Client: An arginine juts from a helix in this site, with several more arginines around it. The target is a transcriptional repressor from Ilumatobacter, possibly just one domain.

The target sequence is: MDANDESVTRLDVETVDGWTIGDAQAILRTHNCRATGPRVAVLTALLRHGGPIDAGELTTLAQAEAAGIHEATVYRTISVLSDRGIVTHVHAGHGPSLVRLGGDHGLVAVCRDCGGITSVPADTVGRFVSEARDAIGFTLEPGHFALEGVCGQCIQNGSEQPEDQGQL

The starting 76-residue minibinder is: SKMRRKQAEFAKKLIKAVRKFRNGIISKKEFKKLIKKLIKKFFEYLDSVDEDELSEEEENAIDDFLDYMGNTIDAA

In silico complex, binder last:
């Protein structure tokens, strides 16, 4: 049944910043991953979200992309995509594990109090990685972890400040 | 296939749990706990499987089976 030949150009569906089912299929093909319904749904949802997302929230978004997918199937799908490097898991301190695109190398900070996620500027990441290499001989991989802290807003609201000052 | 035989193994356990629940032998909470455990064990089996060696039919069957087990929990 090839009735879903709904090839649309990016000009016909959404702007360049808008992701389509065709974009998800192309990514899956590039990674030698069969484009099953659940894989397309999960990947499309993740692309449209645009950043790290809790697996439970991703499940909700994937179900909106394709009705009838149970959360168990979504979790399995995330595992398959992760094994292929299409998505990665990011651990954010005591919070739930986050899922992001495998090509997303940005370092993020997660607030332990509100759960807010903020991108660390690329220049700051570069200096951090360089200084870590110089200090301890590690070549850090920023895309594989998130930093845990307290955001400025939560500090203004009376949250306790982190006690990590001066640690190397 | 090996995958089909393994799914049949899990399906037999699922059917037994459903019969126990419908006959009042186990509670709703115990039934949901059993099915969640079956899903977890099925995931553990899937971790041992080479995804590159699965056929399209086998991949679809895995997804369908997971949907079925999950929907069985939700319906209880």

Consultant: That is the target's Arg76, which meets the binder's second helix, third helix and the loop between them. Every structure and binding change we discuss is computed, not measured.

Client: Binder Asp63, in helix 3, rests against target Pro38 and Thr73, with a backbone hydrogen bond to the latter. Would the p.Asp63Asn mutant bind less well than the parent sequence, meaning our best design so far?

Consultant: Yes, less well, by prediction. No reliable pose emerges, so contacts cannot explain it. Losing a negative charge near so many arginines may matter in this background.

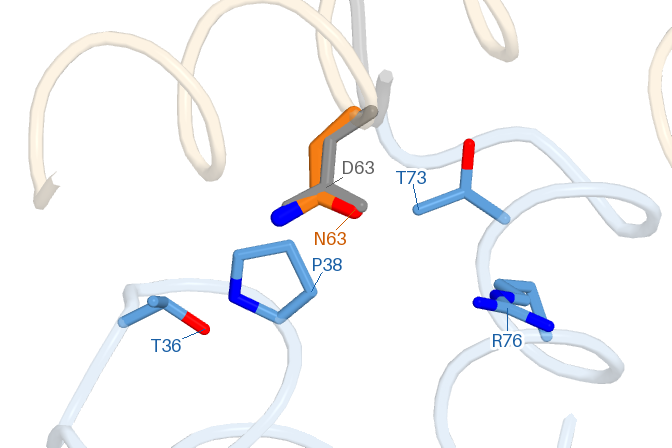
Binder p.Asp63Asn, with the old side chain gray, the new one orange, and target Thr36, Pro38, Thr73 and Arg76 blue. Throughout, dashed lines are the polar contacts of just the one model drawn; some don't hold up in repeat predictions, and the text doesn't count them.

Client: Binder Leu46, in helix 2, leans on target Arg76. Is the p.Leu46Met mutant a poorer binder?

Consultant: Yes, it is predicted to be poorer, and its placement is uncertain. Perhaps flexible methionine supports the arginine less firmly.

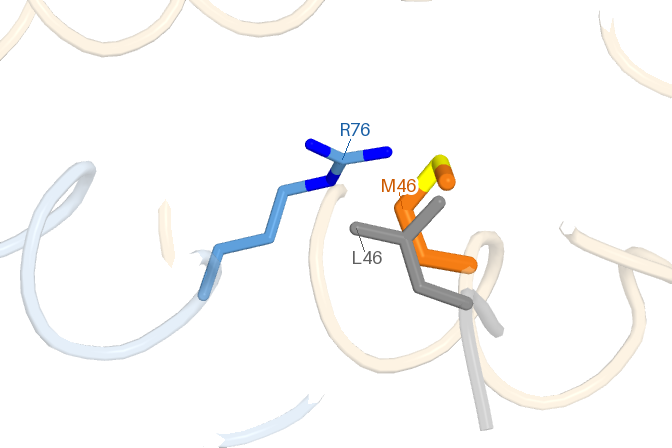
Binder p.Leu46Met beside target Arg76.

Client: In the binder's loop, Leu54 grazes target Arg34 and Arg76. If we make p.Leu54Ser, do we lose affinity?

Consultant: Yes, predicted affinity falls, with no dependable pose. Such light contacts hardly explain that, though leucine may help shape the loop.

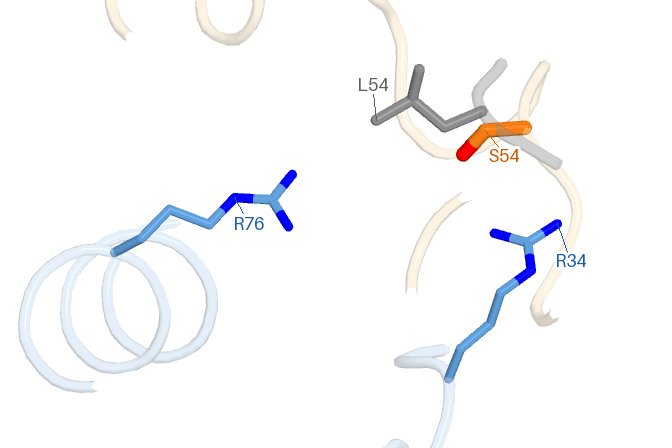
Binder p.Leu54Ser with target Arg34 and Arg76.

Client: Binder Ile73, in helix 3, has no steady target contact. With p.Ile73Met, would binding get stronger?

Consultant: Yes, much stronger in the model, so this becomes the parent sequence. Methionine makes no steady contact either, and binder Asp67 stops packing against target His70. The contacts leave this gain unexplained.

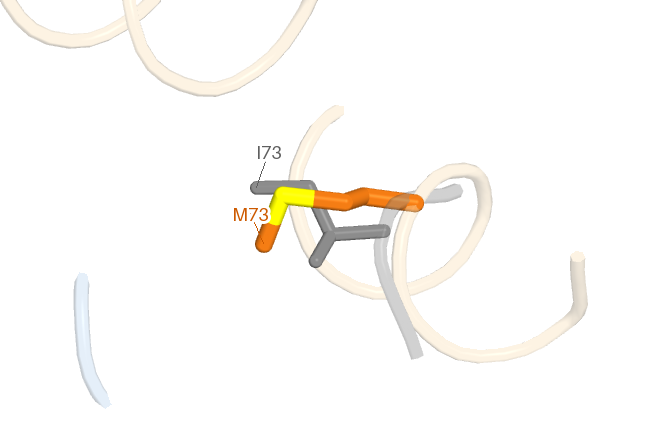
Binder p.Ile73Met, with no target residue near enough to draw.

Client: Binder Leu66, in helix 3, lies against target Thr73 and Arg76. Does p.Leu66Ala tend to improve or spoil binding?

Consultant: It is predicted to spoil it badly. Alanine only brushes Thr73, although binder Asp47 gains a salt bridge to Arg76. A methyl group probably cannot fill the space leucine leaves.

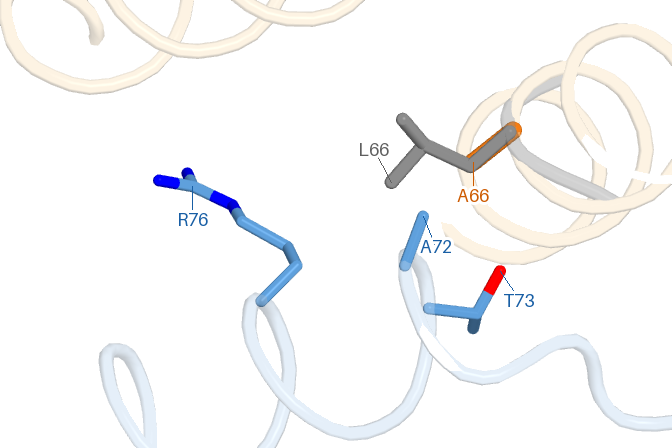
Binder p.Leu66Ala facing target Ala72, Thr73 and Arg76.

Client: Next door, binder Asp67 hydrogen-bonds to target Thr73 and the backbone of target His70. Is the binder worse after p.Asp67Glu?

Consultant: Yes, it is expected to bind far worse. Glutamate merely skims those residues and target Pro38, Gly68 and Ile69, while binder Leu66 loses its packing against Thr73. The extra methylene likely overshoots the hydrogen-bonding position.

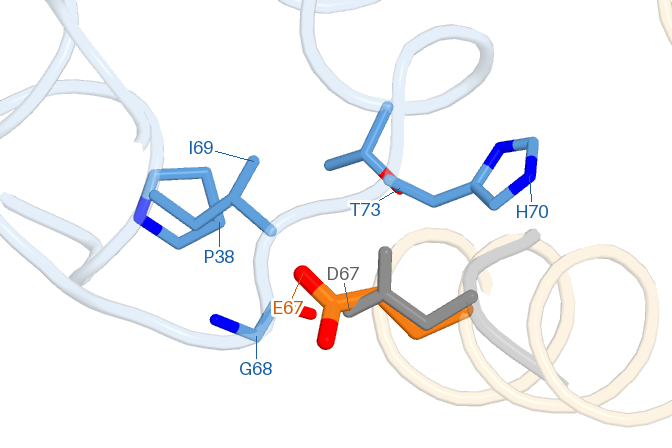
Binder p.Asp67Glu among target Pro38, Gly68, Ile69, His70 and Thr73.

Client: Binder Ile15, in helix 1, has no lasting target contact. In its loop, Glu51 forms salt bridges with target Arg39 and Arg76, and Leu54 now makes a backbone hydrogen bond to target Arg34. Would a mutant with p.Ile15Arg, p.Glu51Ile and p.Leu54Ile bind less well?

Consultant: No, about as well in the prediction, so the parent sequence stays. Arg15 makes no steady contact, Ile54 keeps the backbone bond, and Ile51 lightly touches target Val80 and Arg84. Those salt bridges seem dispensable, unless the other changes compensate.

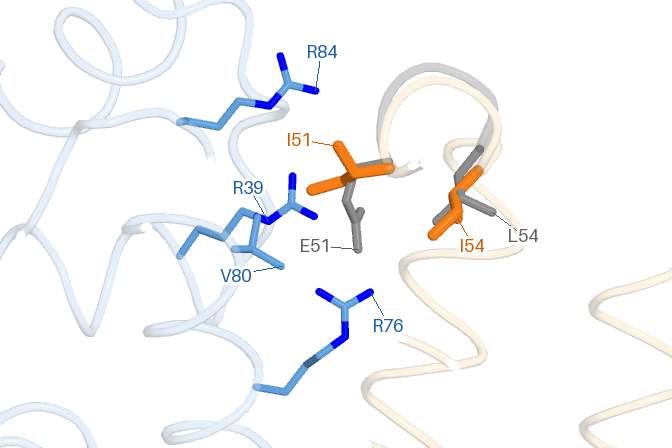
Binder p.Glu51Ile and p.Leu54Ile with target Arg39, Arg76, Val80 and Arg84.

Client: Binder Glu51 thus keeps its bridges. In helix 3, Glu56 sits against target Arg34 and Asp74 hydrogen-bonds to target His70. Do p.Glu51Asp, p.Glu56Asp and p.Asp74Gln together make a poorer binder?

Consultant: Yes, a far poorer one by computation, without a trustworthy pose. The shortened acids might miss their partners, but no single substitution can be blamed.

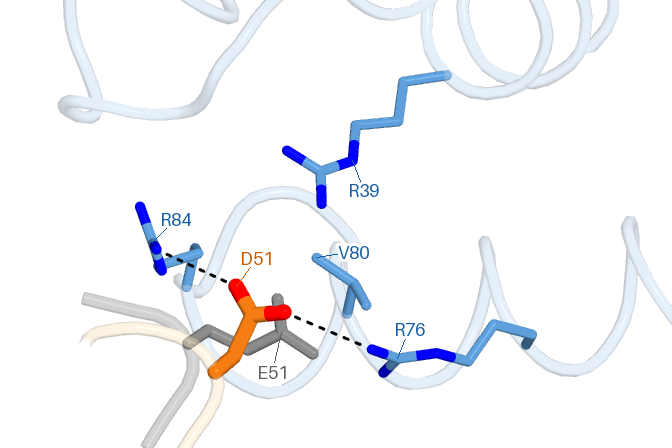
Binder p.Glu51Asp with target Arg39, Arg76, Val80 and Arg84.

Client: Binder Gln7, in helix 1, lacks a steady contact, while Glu51 pairs with the target arginines and Asp67 bonds to target His70 and Thr73. If we make p.Gln7Ile, p.Glu51Ile and p.Asp67Asn, do we lose affinity?

Consultant: No, we gain predicted affinity, and all three enter the parent sequence. Ile7 has no steady contact, Ile51 packs against target Arg84, and Asn67 preserves the hydrogen bonds. Asparagine matches aspartate's length, suggesting that reach matters more than charge there, though the credit cannot be divided.

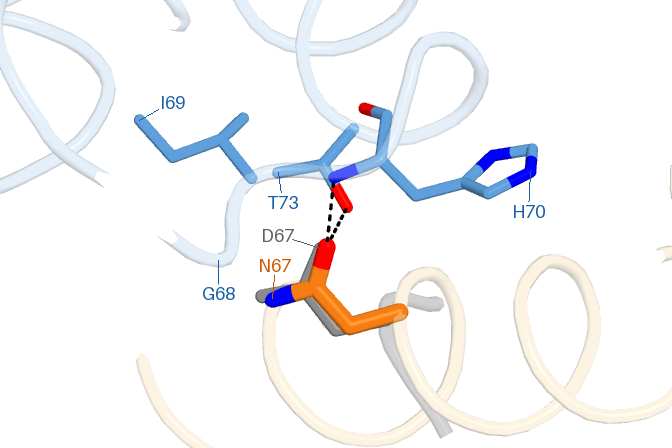
Binder p.Asp67Asn beside target Gly68, Ile69, His70 and Thr73.

Client: Along binder helix 3, Ile62 grazes target Arg76, Leu66 presses on target Thr73 and Arg76, and Asn71 brushes target His70. With p.Ile62Tyr, p.Leu66Met and p.Asn71His, would binding get stronger?

Consultant: No, modelled binding weakens sharply instead, and no convincing pose appears. Larger or longer side chains may crowd this face, but their effects are not separable.

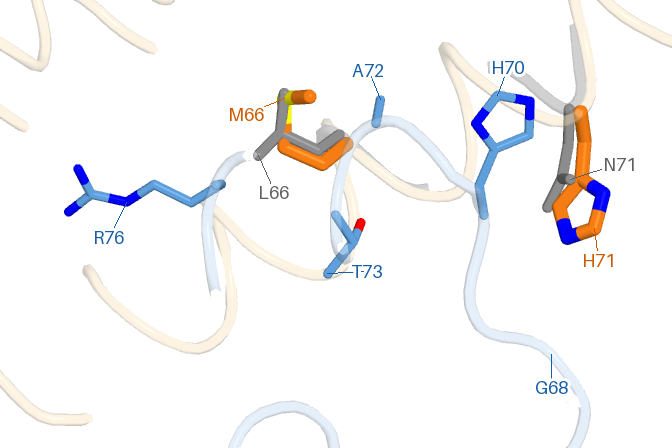
Binder p.Leu66Met and p.Asn71His laid onto the earlier design's pose, with target Gly68, His70, Ala72, Thr73 and Arg76.

Client: Binder Ile39, in helix 2, just reaches target Ala72, Leu54 skims target Arg34 and Arg76, and Asp63 rests on target Pro38 and Thr73. Do p.Ile39Leu, p.Leu54Lys and p.Asp63Ala tend to improve or spoil binding?

Consultant: They greatly spoil predicted binding. Leu39 keeps the faint contact, Lys54 makes a backbone bond to Arg34 but brings positive charge near Arg76, and Ala63 retains only its backbone bond to Thr73. Binder Glu59 leaves Arg34 for target Thr36 and Arg76, and binder Phe43 gains packing against Arg76. Repulsion and lost packing at position 63 are both plausible causes.

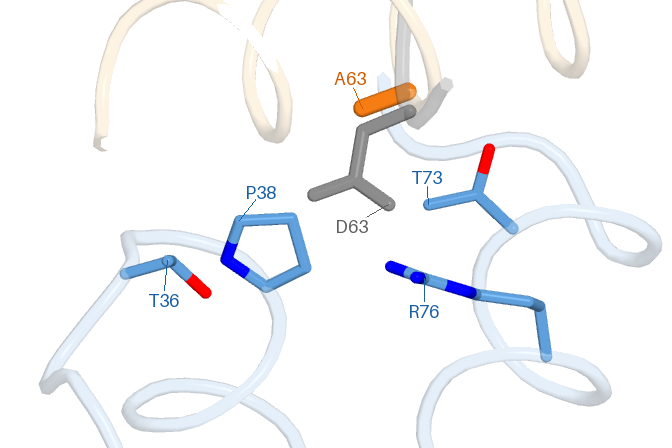
Binder p.Asp63Ala with target Thr36, Pro38, Thr73 and Arg76.

Client: Binder Ile51 touches target Arg84, and Asp74 bonds to target His70. Glu59, in helix 3, lies along target Arg34 and forms salt bridges with it and Arg39. Is the binder worse after p.Ile51Val, p.Glu59Asn and p.Asp74Asn?

Consultant: Yes, far worse in the model, with no settled pose. Removing the acid between two arginines is a reasonable suspect, though it is not isolated.

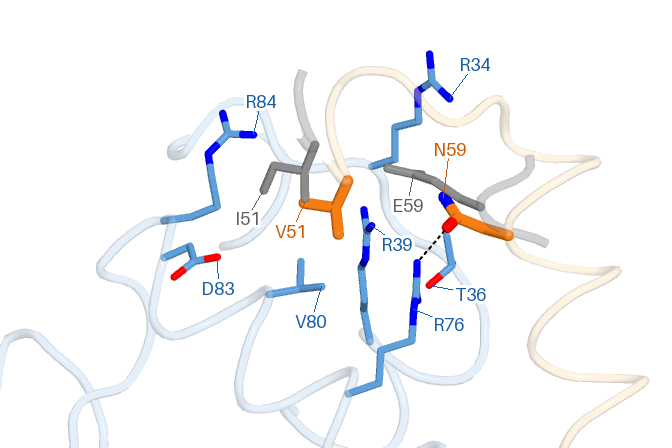
Binder p.Glu59Asn and p.Ile51Val with target residues including Arg34, Arg39, Val80 and Arg84.

Client: Binder Phe43, in helix 2, contacts target Ala72, loop residue Asp50 has no steady partner, and Glu59 bridges target Arg34 and Arg39. Would a mutant with p.Phe43Leu, p.Asp50Pro and p.Glu59Asp bind less well?

Consultant: No, it is predicted to bind better, and becomes the parent sequence. Leu43 lies against target Arg76, and Asp59 keeps both bridges without the packing against Arg34. Binder Ile39 and Leu66 settle onto Ala72, and binder Asp47 hydrogen-bonds to target Ser79. Pro50 has no steady contact but might stiffen the loop. Together they seem to seat the binder more snugly.

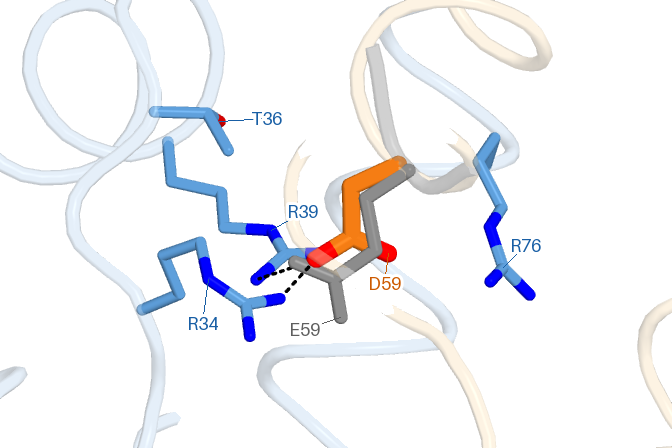
Binder p.Glu59Asp among target Arg34, Thr36, Arg39 and Arg76.

Client: Binder Leu46 leans on target Arg76, Ile51 now covers target Val80, Asp83 and Arg84, and Asp59 holds its bridges. Do p.Leu46Phe, p.Ile51Phe and p.Asp59Asn make a poorer binder?

Consultant: Yes, a much poorer one by prediction, with its placement unresolved. The rings may be too bulky, and asparagine cannot form salt bridges; either could contribute.

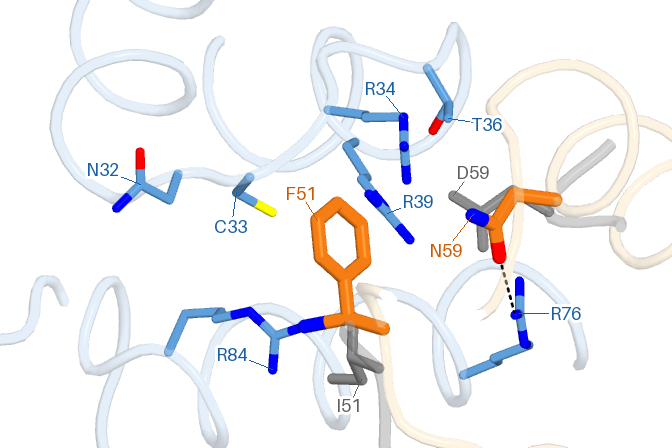
Binder p.Ile51Phe and p.Asp59Asn with target residues including Arg34, Arg39, Arg76 and Arg84.

Client: Binder Asp63 still sits against target Pro38 and Thr73. If this parent sequence carried p.Asp63Asn, would binding get stronger?

Consultant: No, computed binding stays about the same, so Asp63 remains. Asparagine keeps the packing and the backbone bond. The same substitution hurts the starting design, so the need for this charge apparently depends on the rest of the binder.

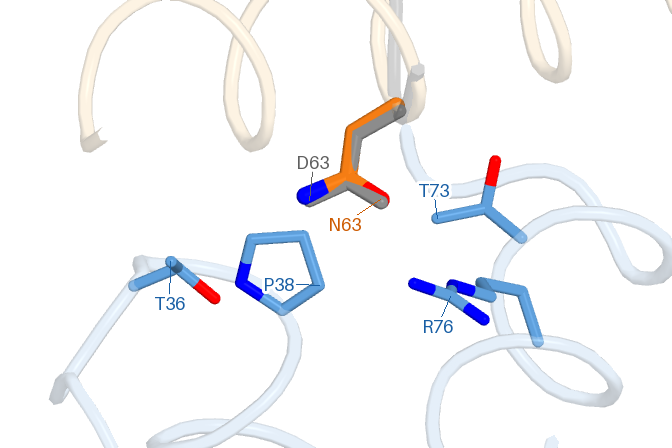
Binder p.Asp63Asn beside target Thr36, Pro38, Thr73 and Arg76.

Client: Binder loop residue Asp52 forms a salt bridge with target Arg84, while binder Asn71 grazes target His70 and Asp74 hydrogen-bonds to it. Do p.Asp52Ala, p.Asn71Phe and p.Asp74Glu tend to improve or spoil binding?

Consultant: They seem to do neither in the prediction, and are not kept. Phe71 packs against target Gly68, Ile69 and His70, Glu74 retains the hydrogen bond, and binder Ser55 gains a backbone bond to target Arg34. However, Arg84 loses both the bridge and its packing with binder Ile51. Gains and losses may cancel.

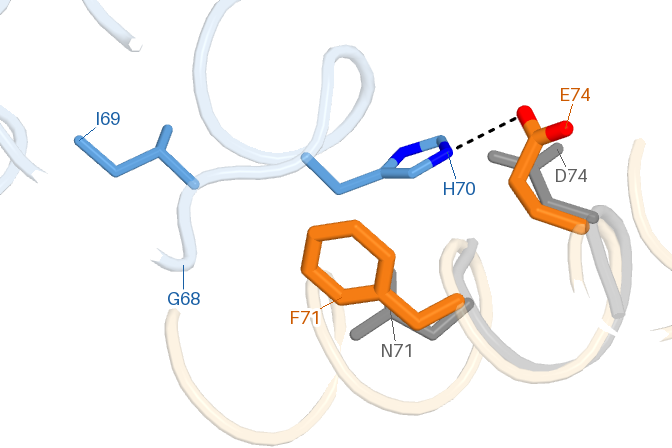
Binder p.Asn71Phe and p.Asp74Glu with target Gly68, Ile69 and His70.

Client: Which design comes out best overall?

Consultant: The one carrying p.Gln7Ile, p.Phe43Leu, p.Asp50Pro, p.Glu51Ile, p.Glu59Asp, p.Asp67Asn and p.Ile73Met. It is predicted to bind far better than the start, with a confidently modelled interface.

Its sequence is: SKMRRKIAEFAKKLIKAVRKFRNGIISKKEFKKLIKKLIKKFLEYLDSVPIDELSEEEDNAIDDFLNYMGNTMDAA

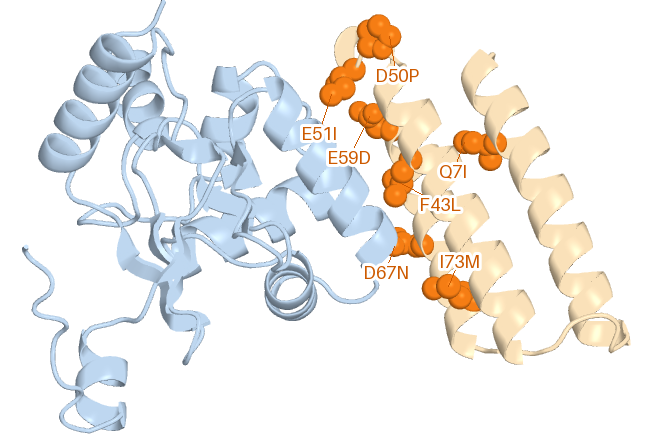
The whole final complex, with the target pale blue, the binder pale orange and side chains that differ from the start as orange spheres.

Client: What does this target want from a binder?

Consultant: Along binder helix 3, the predictions favor an acid at 59 for target Arg34 and Arg39, and aspartate or, depending on background, asparagine at 63 against target Pro38 and Thr73. They favor leucine at 66 over target Ala72, Thr73 and Arg76, and a short hydrogen-bonding side chain at 67 for target His70 and Thr73. An acid at 74 maintains another bond to His70, and methionine at 73 helps for reasons the contacts do not reveal.

Despite the site's positive charge, the favored design also packs aliphatic side chains against arginines: binder Leu43 and Leu46 on target Arg76, and binder Ile51 on target Val80 and Arg84. The predictions argue against shrinking binder position 66, lengthening 67, or placing methionine at 46 or serine at 54. More tentatively, since the evidence comes from combined substitutions, they disfavor neutralizing 59, aromatic rings at 46 and 51, and positive charge beside target Arg76.